# Fitting a nanobody to a DUF6881 protein

A tryptophan sits on a strand of the DUF6881 domain-containing protein from Enterobacterales, among other hydrophobic side chains and near loops rich in acidic residues. This patch is the site for our nanobody. Every structure and binding effect here is computed, and none of the binders has been made or tested.

Target sequence: MKYIKVHWDHLFDDEPTELYSEIDDSRYEVRKVEVFSTGELIFSDQSTPKDISTLGELPIPSLNEINKDSQFKAIYIDADEFENVWIKAIKK

Starting nanobody: QLQLVESGGGLVQAGGSLRLSCTASGRLGAMGWFRQGPGKEREFVASINLNGDKTYYADSVKGRFTISRDNAKNTLYLQMNSLKSEDTAVYYCAKANPTYSYGNLYNIEAYHVWGKGTRVTVSS

Predicted starting complex, target first:
Amino acid sequence: MKYIKVHWDHLFDDEPTELYSEIDDSRYEVRKVEVFSTGELIFSDQSTPKDISTLGELPIPSLNEINKDSQFKAIYIDADEFENVWIKAIKK
Amino acid sequence: QLQLVESGGGLVQAGGSLRLSCTASGRLGAMGWFRQGPGKEREFVASINLNGDKTYYADSVKGRFTISRDNAKNTLYLQMNSLKSEDTAVYYCAKANPTYSYGNLYNIEAYHVWGKGTRVTVSS
């Protein structure tokens, strides 16, 4: 598994500003946390119903490709950093 | 559910211009225009990111078509100049799934919400 964090620079409160993804060897998302400017966290995993899931149905592009758009800053992160945000998201 | 309604299609002579509009019932996301010509599959035309500062064009329309957005009016535009008979198609507005906002805005599979289309006919 690989873990990525994408910062999304925009001013809307109905789109996430931070996106955390756990991706498999084929670069498909298996867990995801979206962080909104309001402080709201939304999470998705393989058990999340498709009509509300935020998991992508396409492979995540390379970080170089993502970063070509200046509104994004994408980096690889550790599994521990992902798990910390995941635990926050699933706690209510 | 979000709804998208295209308008501005019609009959135009080759070399002419048309401006298409797509009005959304809610906030725009990353958006795209696609088209389907007679006997062809639906193909990418243009897309624009959430902030409006990154645009993408199919090679066949580059330099002739301009995508733009007005977030206050929830409206997407396609300015089509120097029209050719090969531009004859039904044009569709589409909203990308937020999970595909980075890197895949030319890919038809990244789009979940579609309009009904507006017909453009270019006569010689």
């Amino acid at each position: 598994m690989k873990y990525i964090k994408v910062h999304w620079d925009h001013l809307f409160d109905d789109e996430p500003t931070e996106l955390y993804s756990e991706i498999d060897d084929s670069r498909y998302e298996v867990r995801k946390v979206e962080v909104f400017s309001t402080g709201e966290l939304i999470f998705s995993d393989q058990s999340t119903p498709k009509d509300i899931s935020t998991l992508g149905e396409l492979p995540i592009p390379s970080l170089n490709e993502i970063n070509k758009d200046s509104q994004f800053k994408a980096i690889y992160i550790d599994a521990d950093e992902f798990e910390n945000v995941w635990i926050k998201a699933i706690k209510k | 559910q979000l709804q998208l309604v295209e308008s501005g299609g019609g009959l135009v002579q080759a070399g002419g211009s048309l401006r298409l509009s797509c009005t959304a019932s809610g906030r725009l996301g990353a958006m795209g225009w696609f088209r389907q010509g007679p006997g062809k599959e639906r193909e990418f035309v243009a897309s624009i990111n959430l902030n409006g500062d990154k645009t993408y064009y199919a090679d066949s329309v580059k330099g002739r078509f301009t995508i733009s957005r007005d977030n206050a009016k929830n409206t997407l535009y396609l300015q089509m100049n120097s029209l050719k008979s090969e531009d004859t198609a039904v044009y569709y507005c589409a909203k990308a799934n937020p999970t595909y906002s980075y890197g895949n805005l030319y890919n038809i599979e990244a789009y979940h919400v579609w309009g009904k289309g507006t017909r453009v006919t270019v006569s010689s």

Numbering is sequential along each chain and follows no antibody scheme. The tryptophan is the target's Trp8, and the nanobody approaches it with its three binding loops, CDR1 to CDR3. Each variant makes substitutions in the working design, the best nanobody so far.

Variant 1. Problem: Binder Asn51 in CDR2 hydrogen-bonds to target Gln71 and the Asp9 backbone, while Thr99 in CDR3 rests against target Thr54. What does N51Q/T99W do? Solution: It scores far below the starting design, which stays in place. No reliable pose emerges, so the new contacts are unknown. The longer glutamine may misplace its amide, or tryptophan may be too bulky.

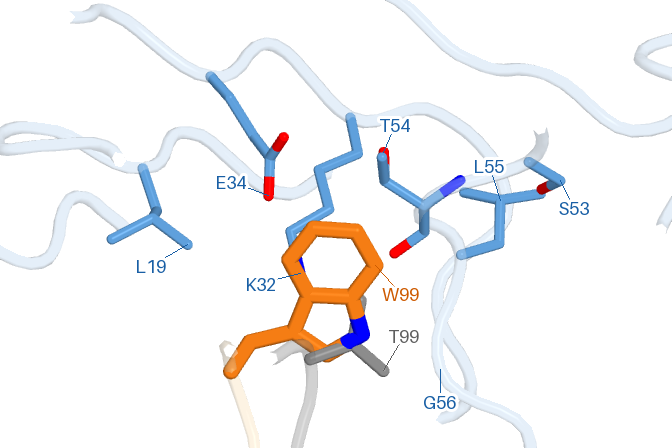
T99W laid onto the earlier pose, with the old side chain gray, the new one orange and target residues, including Lys32, Glu34 and Thr54, blue. Each close-up shows one of several predicted models, with close polar atoms joined by dashes; some don't hold up in repeat predictions, and the text doesn't count them.

Variant 2. Problem: Arg27 in CDR1 lies against target Phe12 and forms a salt bridge with Asp14; Gly103 in CDR3 grazes target Pro61 and Glu65. How does R27N/G103P fare? Solution: Predicted affinity decreases, and the pair is dropped. The complex cannot be modelled with confidence. Asparagine lacks arginine's reach and charge, and proline restricts the backbone, so either could be responsible.

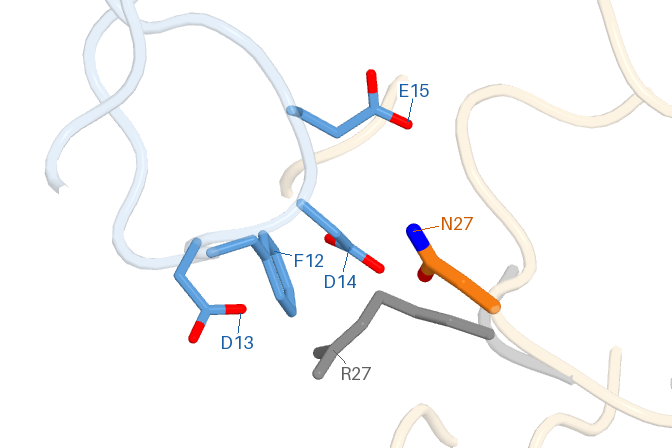
R27N laid onto the earlier pose, beside target Phe12, Asp13, Asp14 and Glu15.

Variant 3. Problem: Leu28 in CDR1 has no lasting target contact, while Tyr100 in CDR3 lies along the target's Gly56 to Leu58, hydrogen-bonding to the backbone of Glu57 and Leu58. What follows from L28F/Y100D? Solution: The pair is predicted to strengthen binding and enters the working design. Asp100 keeps those backbone bonds, suggesting that they need no ring, and Phe28 brushes target Asp14 and Glu15. Binder Asn49 loses its hydrogen bond to target Asp69, but binder Arg27, Lys95 and Asn97 gain polar contacts with target Asp14, Glu15 and Lys32, respectively. The loops may simply sit better.

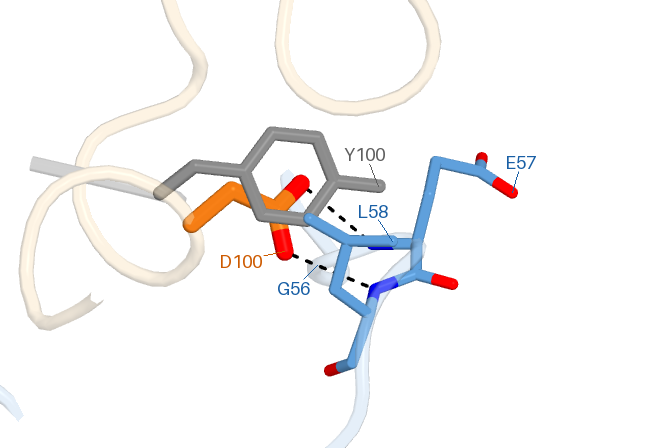
Y100D beside target Gly56, Glu57 and Leu58.

Variant 4. Problem: Binder Phe28 only skims target Asp14 and Glu15, as Ser101 in CDR3 does target Phe72. What happens with F28H/S101Y? Solution: It scores below the working design and is set aside. His28 hydrogen-bonds to target Asp14 and Glu15, while Tyr101 meets target Trp8, Pro16, Leu19 and Phe72 and bonds to Glu34. However, binder Arg27, Pro98 and Asn107 lose contacts, so the newcomers may be displacing their neighbours.

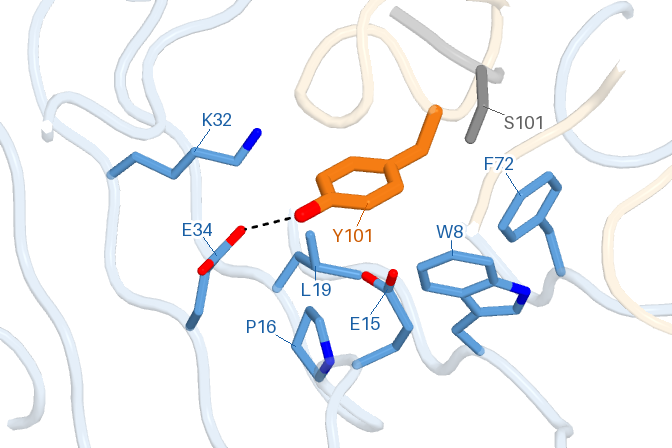
S101Y among target Trp8, Pro16, Leu19, Glu34 and Phe72.

Variant 5. Problem: In CDR3, Tyr102 nestles among target Val6, Ile60, Pro61, Ile66 and Phe72, and binder Glu109 lightly touches target Glu57 and Leu58. What is the effect of Y102I/E109P? Solution: It is predicted to be very harmful and is discarded. Without a trustworthy pose, the cause is uncertain: isoleucine may fill the hydrophobic pocket less well than a ring, or proline may distort the loop.

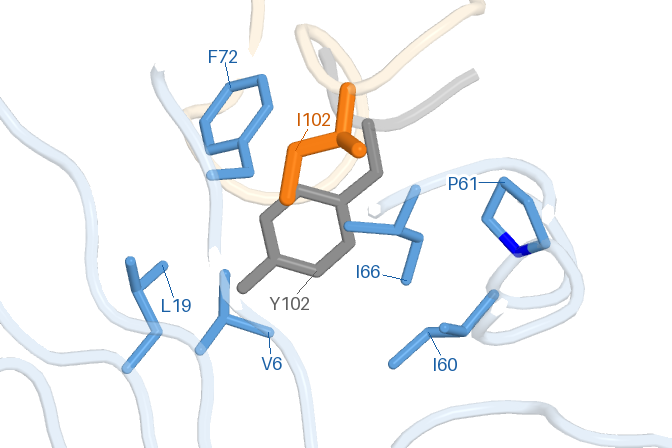
Y102I with target Val6, Leu19, Ile60, Pro61, Ile66 and Phe72.

Variant 6. Problem: Binder Phe28 sits at the edge of target Asp14 and Glu15, and Tyr106 in CDR3 has no stable target partner. Where does F28L/Y106E land? Solution: Predicted affinity decreases, so the working design stands. Neither new residue engages the target steadily, and binder Arg27 loses its backbone hydrogen bond to target Asp14. That bond first appeared alongside Phe28, hinting that the ring helps position CDR1.

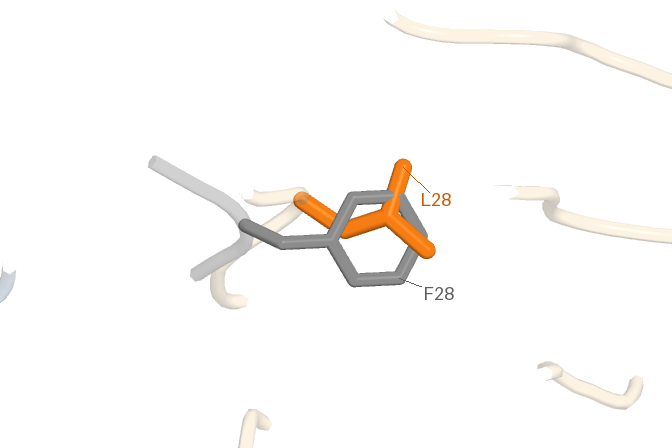
F28L, with no target residue close enough to draw.

Variant 7. Problem: Neither Tyr106 nor His112 in CDR3 holds a steady contact with the target. Does Y106E/H112N matter? Solution: It is predicted to be helpful, and both substitutions are carried forward. The new residues also lack lasting contacts, although binder Arg27 gains a salt bridge with target Glu15. The effect may be indirect; contacts at the substituted positions do not explain it.

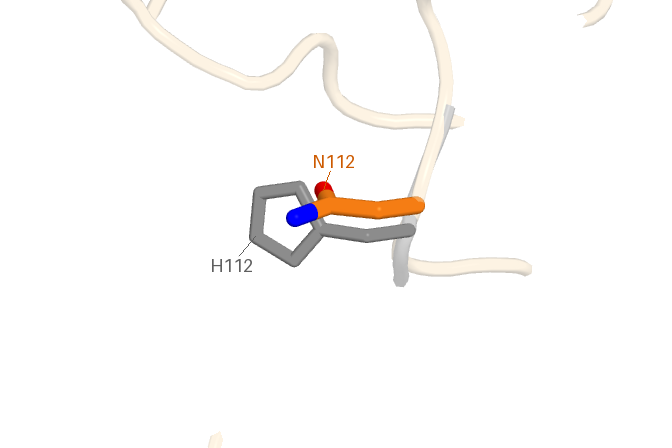
H112N, with no target residue within drawing range.

Variant 8. Problem: Binder Phe28 grazes target Asp14 and Glu15, and Asn49 in CDR2 leans on target Gln71. What comes of F28M/N49D? Solution: The pair is predicted to weaken binding and is not kept. Met28 just reaches target Glu15, Asp49 sits near the like charge of target Asp69, and salt bridges rearrange elsewhere. Repulsion, loss of the ring or both could account for the decline.

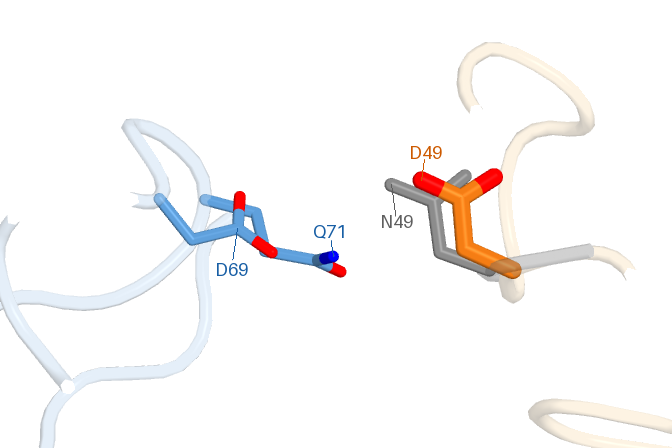
N49D beside target Asp69 and Gln71.

Variant 9. Problem: In CDR3, Pro98 rests on target Trp8 and Pro16, and binder Asn107 on target Leu58. How does P98I/N107P compare? Solution: It scores below the working design, which is retained. Ile98 reaches target Trp8, Leu19 and Phe72, but Pro107 hardly meets Leu58, and the salt bridge from binder Lys95 to target Glu15 disappears. Removing one proline and adding another plausibly reshapes the loop.

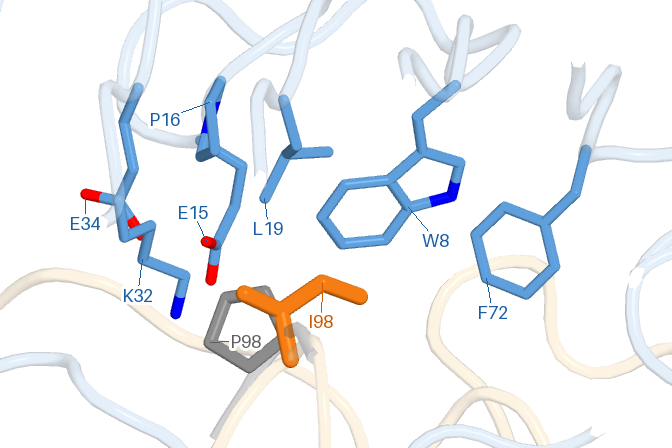
P98I near target Trp8, Pro16, Leu19 and Phe72.

Variant 10. Problem: Binder Asp100 hydrogen-bonds to the backbone of target Glu57 and Leu58, and Ala110 in CDR3 brushes that same leucine. What does D100T/A110V change? Solution: Predicted affinity decreases sharply, and neither substitution stays. Val110 is as peripheral as alanine was, while Thr100 touches only target Gly56 and makes none of the backbone bonds. Their loss is the likeliest cause, perhaps because branched threonine cannot present its oxygen at the needed position.

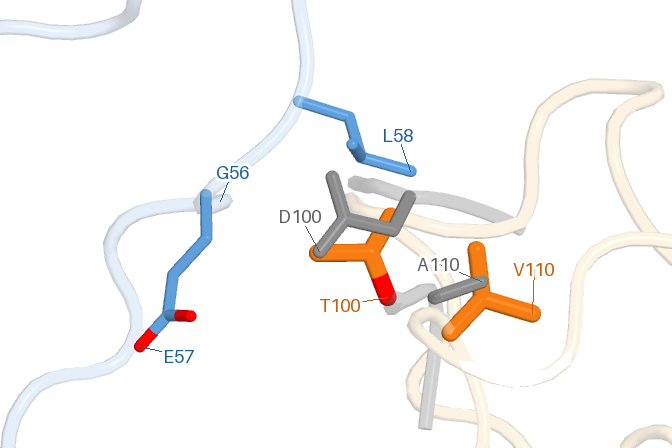
D100T/A110V with target Gly56, Glu57 and Leu58.

Variant 11. Problem: Gly26 in CDR1 makes slight contact with target Asp14, and binder Asn107 lies against target Leu58. What about G26H/N107Y? Solution: This variant scores above the working design and replaces it. His26 settles against Asp14, and Tyr107 keeps the contact with Leu58. Binder Arg27 trades salt bridges for contact with target Phe12, while binder Thr99 and Asn104 reach target Gly56 and Leu58, respectively. Closer packing may explain the gain, though neither substitution can be credited alone.

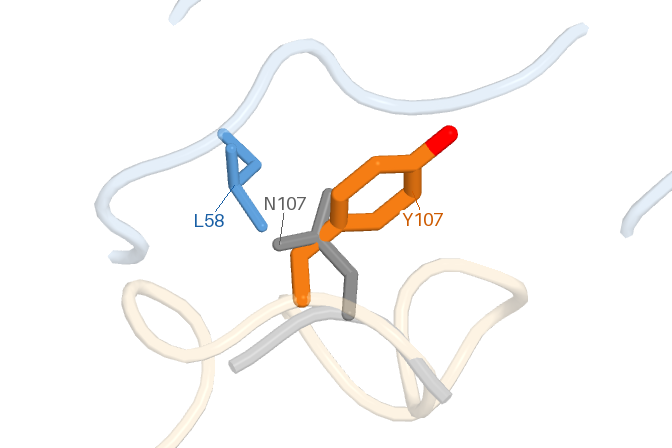
N107Y beside target Leu58.

Variant 12. Problem: Lys54 in CDR2 rests against target Asp69; binder Thr99 hydrogen-bonds to target Glu29 and Lys32 and touches Gly56 and Ile60. How does K54N/T99S perform? Solution: It is predicted to be harmless but brings no clear gain, so the working design is unchanged. Asn54 only grazes Asp69, and Ser99 gives up the packing while keeping the hydrogen bonds. The hydroxyl shared by serine and threonine may be what counts here.

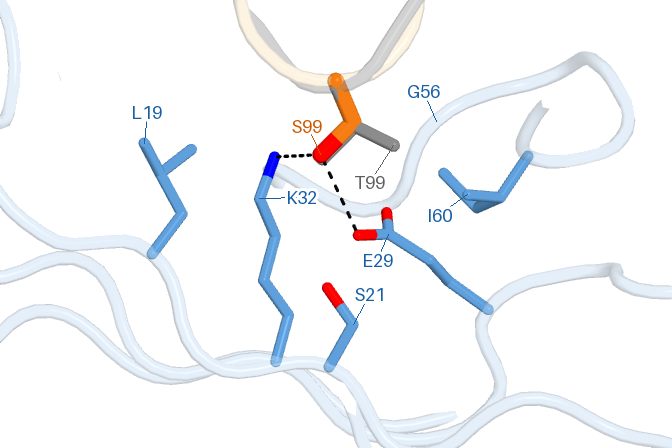
T99S among target Glu29, Lys32, Gly56 and Ile60.

Variant 13. Problem: The backbone of Gly29 in CDR1 hydrogen-bonds to target Glu15, and binder Glu109 now lies against target Leu58. What results from G29A/E109I? Solution: It is predicted to weaken binding greatly and is dropped. Ala29 meets target Trp8 and Phe72 but lacks the Glu15 bond, Ile109 shifts to target Glu57, and binder Asn104 lets go of target Leu58 and Pro59. Even a methyl group at position 29 may shift the fit, although Ile109 could also be responsible.

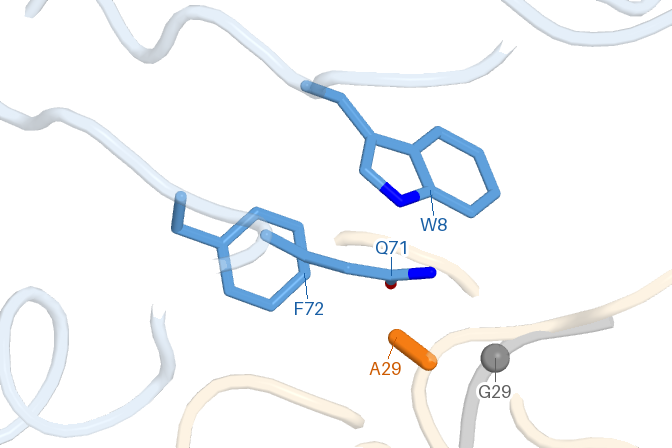
G29A near target Trp8, Gln71 and Phe72, with the old binder laid onto the new pose.

Variant 14. Problem: Binder Arg27 contacts target Phe12, and the backbones of binder Arg27 and Gly29 bond to target Asp14 and Glu15. What does R27M/G29F bring? Solution: The variant scores far below the working design and goes no further. Met27 still touches Phe12 and Phe29 reaches target Trp8, but those backbone bonds are gone. A ring in place of glycine may push CDR1 off the acidic loop.

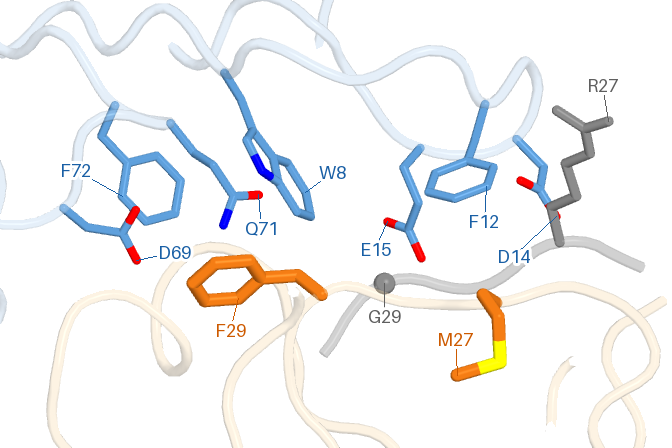
R27M/G29F with target Trp8, Phe12, Asp14 and Glu15.

Variant 15. Problem: Binder Asn49 now hydrogen-bonds to target Asp69, and binder Asp100 to the backbone of target Glu57 and Leu58. How does N49Y/D100Y turn out? Solution: A large decrease in predicted affinity rules it out. Tyr100 preserves the backbone bonds, but Tyr49 only skims target Asp69, Gln71 and Phe72, and binder Thr99 and Tyr102 lose some packing. The missing Asp69 bond or the bulk of either ring may be to blame.

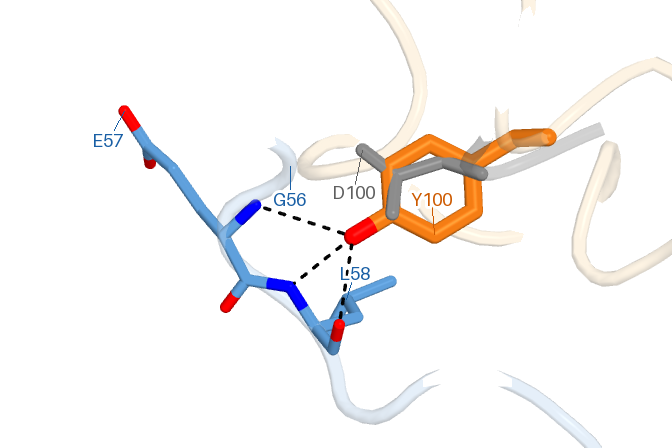
D100Y alongside target Gly56, Glu57 and Leu58.

Variant 16. Problem: Binder Glu109 leans on target Leu58, which binder Ala110 just reaches. What happens with E109Y/A110Y? Solution: The pair is predicted to be strongly harmful and is left behind. Tyr110 now lies against Leu58 and Tyr109 scarcely touches it, while binder Asp100 and Asn104 lose their packing there. The rings probably crowd a leucine that is already well covered.

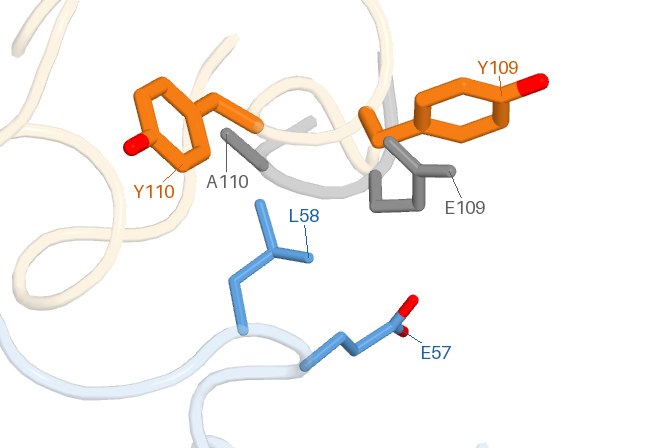
E109Y/A110Y beside target Glu57 and Leu58.

Variant 17. Problem: Binder Gly29 bonds through its backbone to target Glu15, and binder Asn49 bonds to target Asp69. What is the effect of G29S/N49T? Solution: Predicted affinity decreases steeply, and the working design stands. Ser29 retains the backbone bond and rests against Glu15, whereas Thr49 merely brushes target Asp69 and Gln71, and binder Lys54 slips off Asp69. A looser CDR2 may contribute, as may a need for glycine's backbone freedom in CDR1.

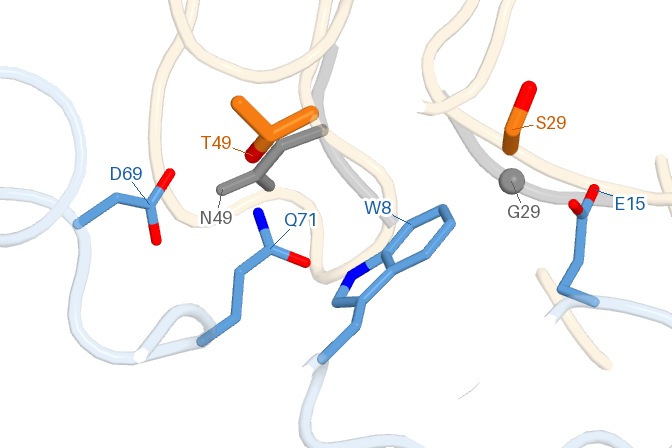
G29S/N49T with target Trp8, Glu15, Asp69 and Gln71.

The best design overall is variant 11, which carries G26H/L28F/Y100D/Y106E/N107Y/H112N. It scores far above the starting nanobody, and its interface is predicted with confidence.

Final nanobody: QLQLVESGGGLVQAGGSLRLSCTASHRFGAMGWFRQGPGKEREFVASINLNGDKTYYADSVKGRFTISRDNAKNTLYLQMNSLKSEDTAVYYCAKANPTDSYGNLEYIEAYNVWGKGTRVTVSS

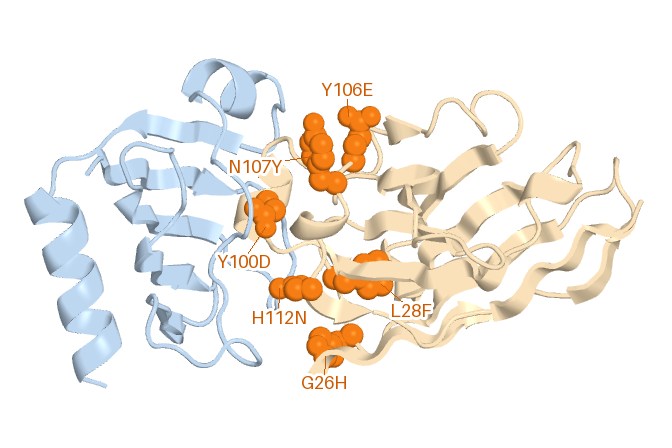
The whole final complex, with the target pale blue, the binder pale orange and the side chains that differ from the start as orange spheres.

Because substitutions come in pairs, what this target wants at any single position remains an inference. In CDR3, the predictions favor Asp100 against the backbone of target Glu57 and Leu58, and a small hydroxyl side chain at position 99 for target Glu29 and Lys32. Binder Lys95 and Asn97 add polar links to target Glu15 and Lys32. For packing, the favored arrangement puts binder Pro98 on target Trp8, binder Tyr102 in the hydrophobic pocket, and binder Asn104, Tyr107 and Glu109 around target Leu58.

In CDR1, the predictions favor histidine at 26, phenylalanine at 28, and Arg27 and Gly29 offering their backbones to target Asp14 and Glu15. In CDR2, they favor a neutral amide at 49 for target Asp69, with binder Leu50 covering target Trp8, His10 and Phe12. They disfavor every variant tried that replaces binder Gly29, Asn49 or Glu109 or adds a proline to CDR3. Extra bulk aimed at target Trp8 also fares poorly, each time coinciding with the loss of existing polar contacts.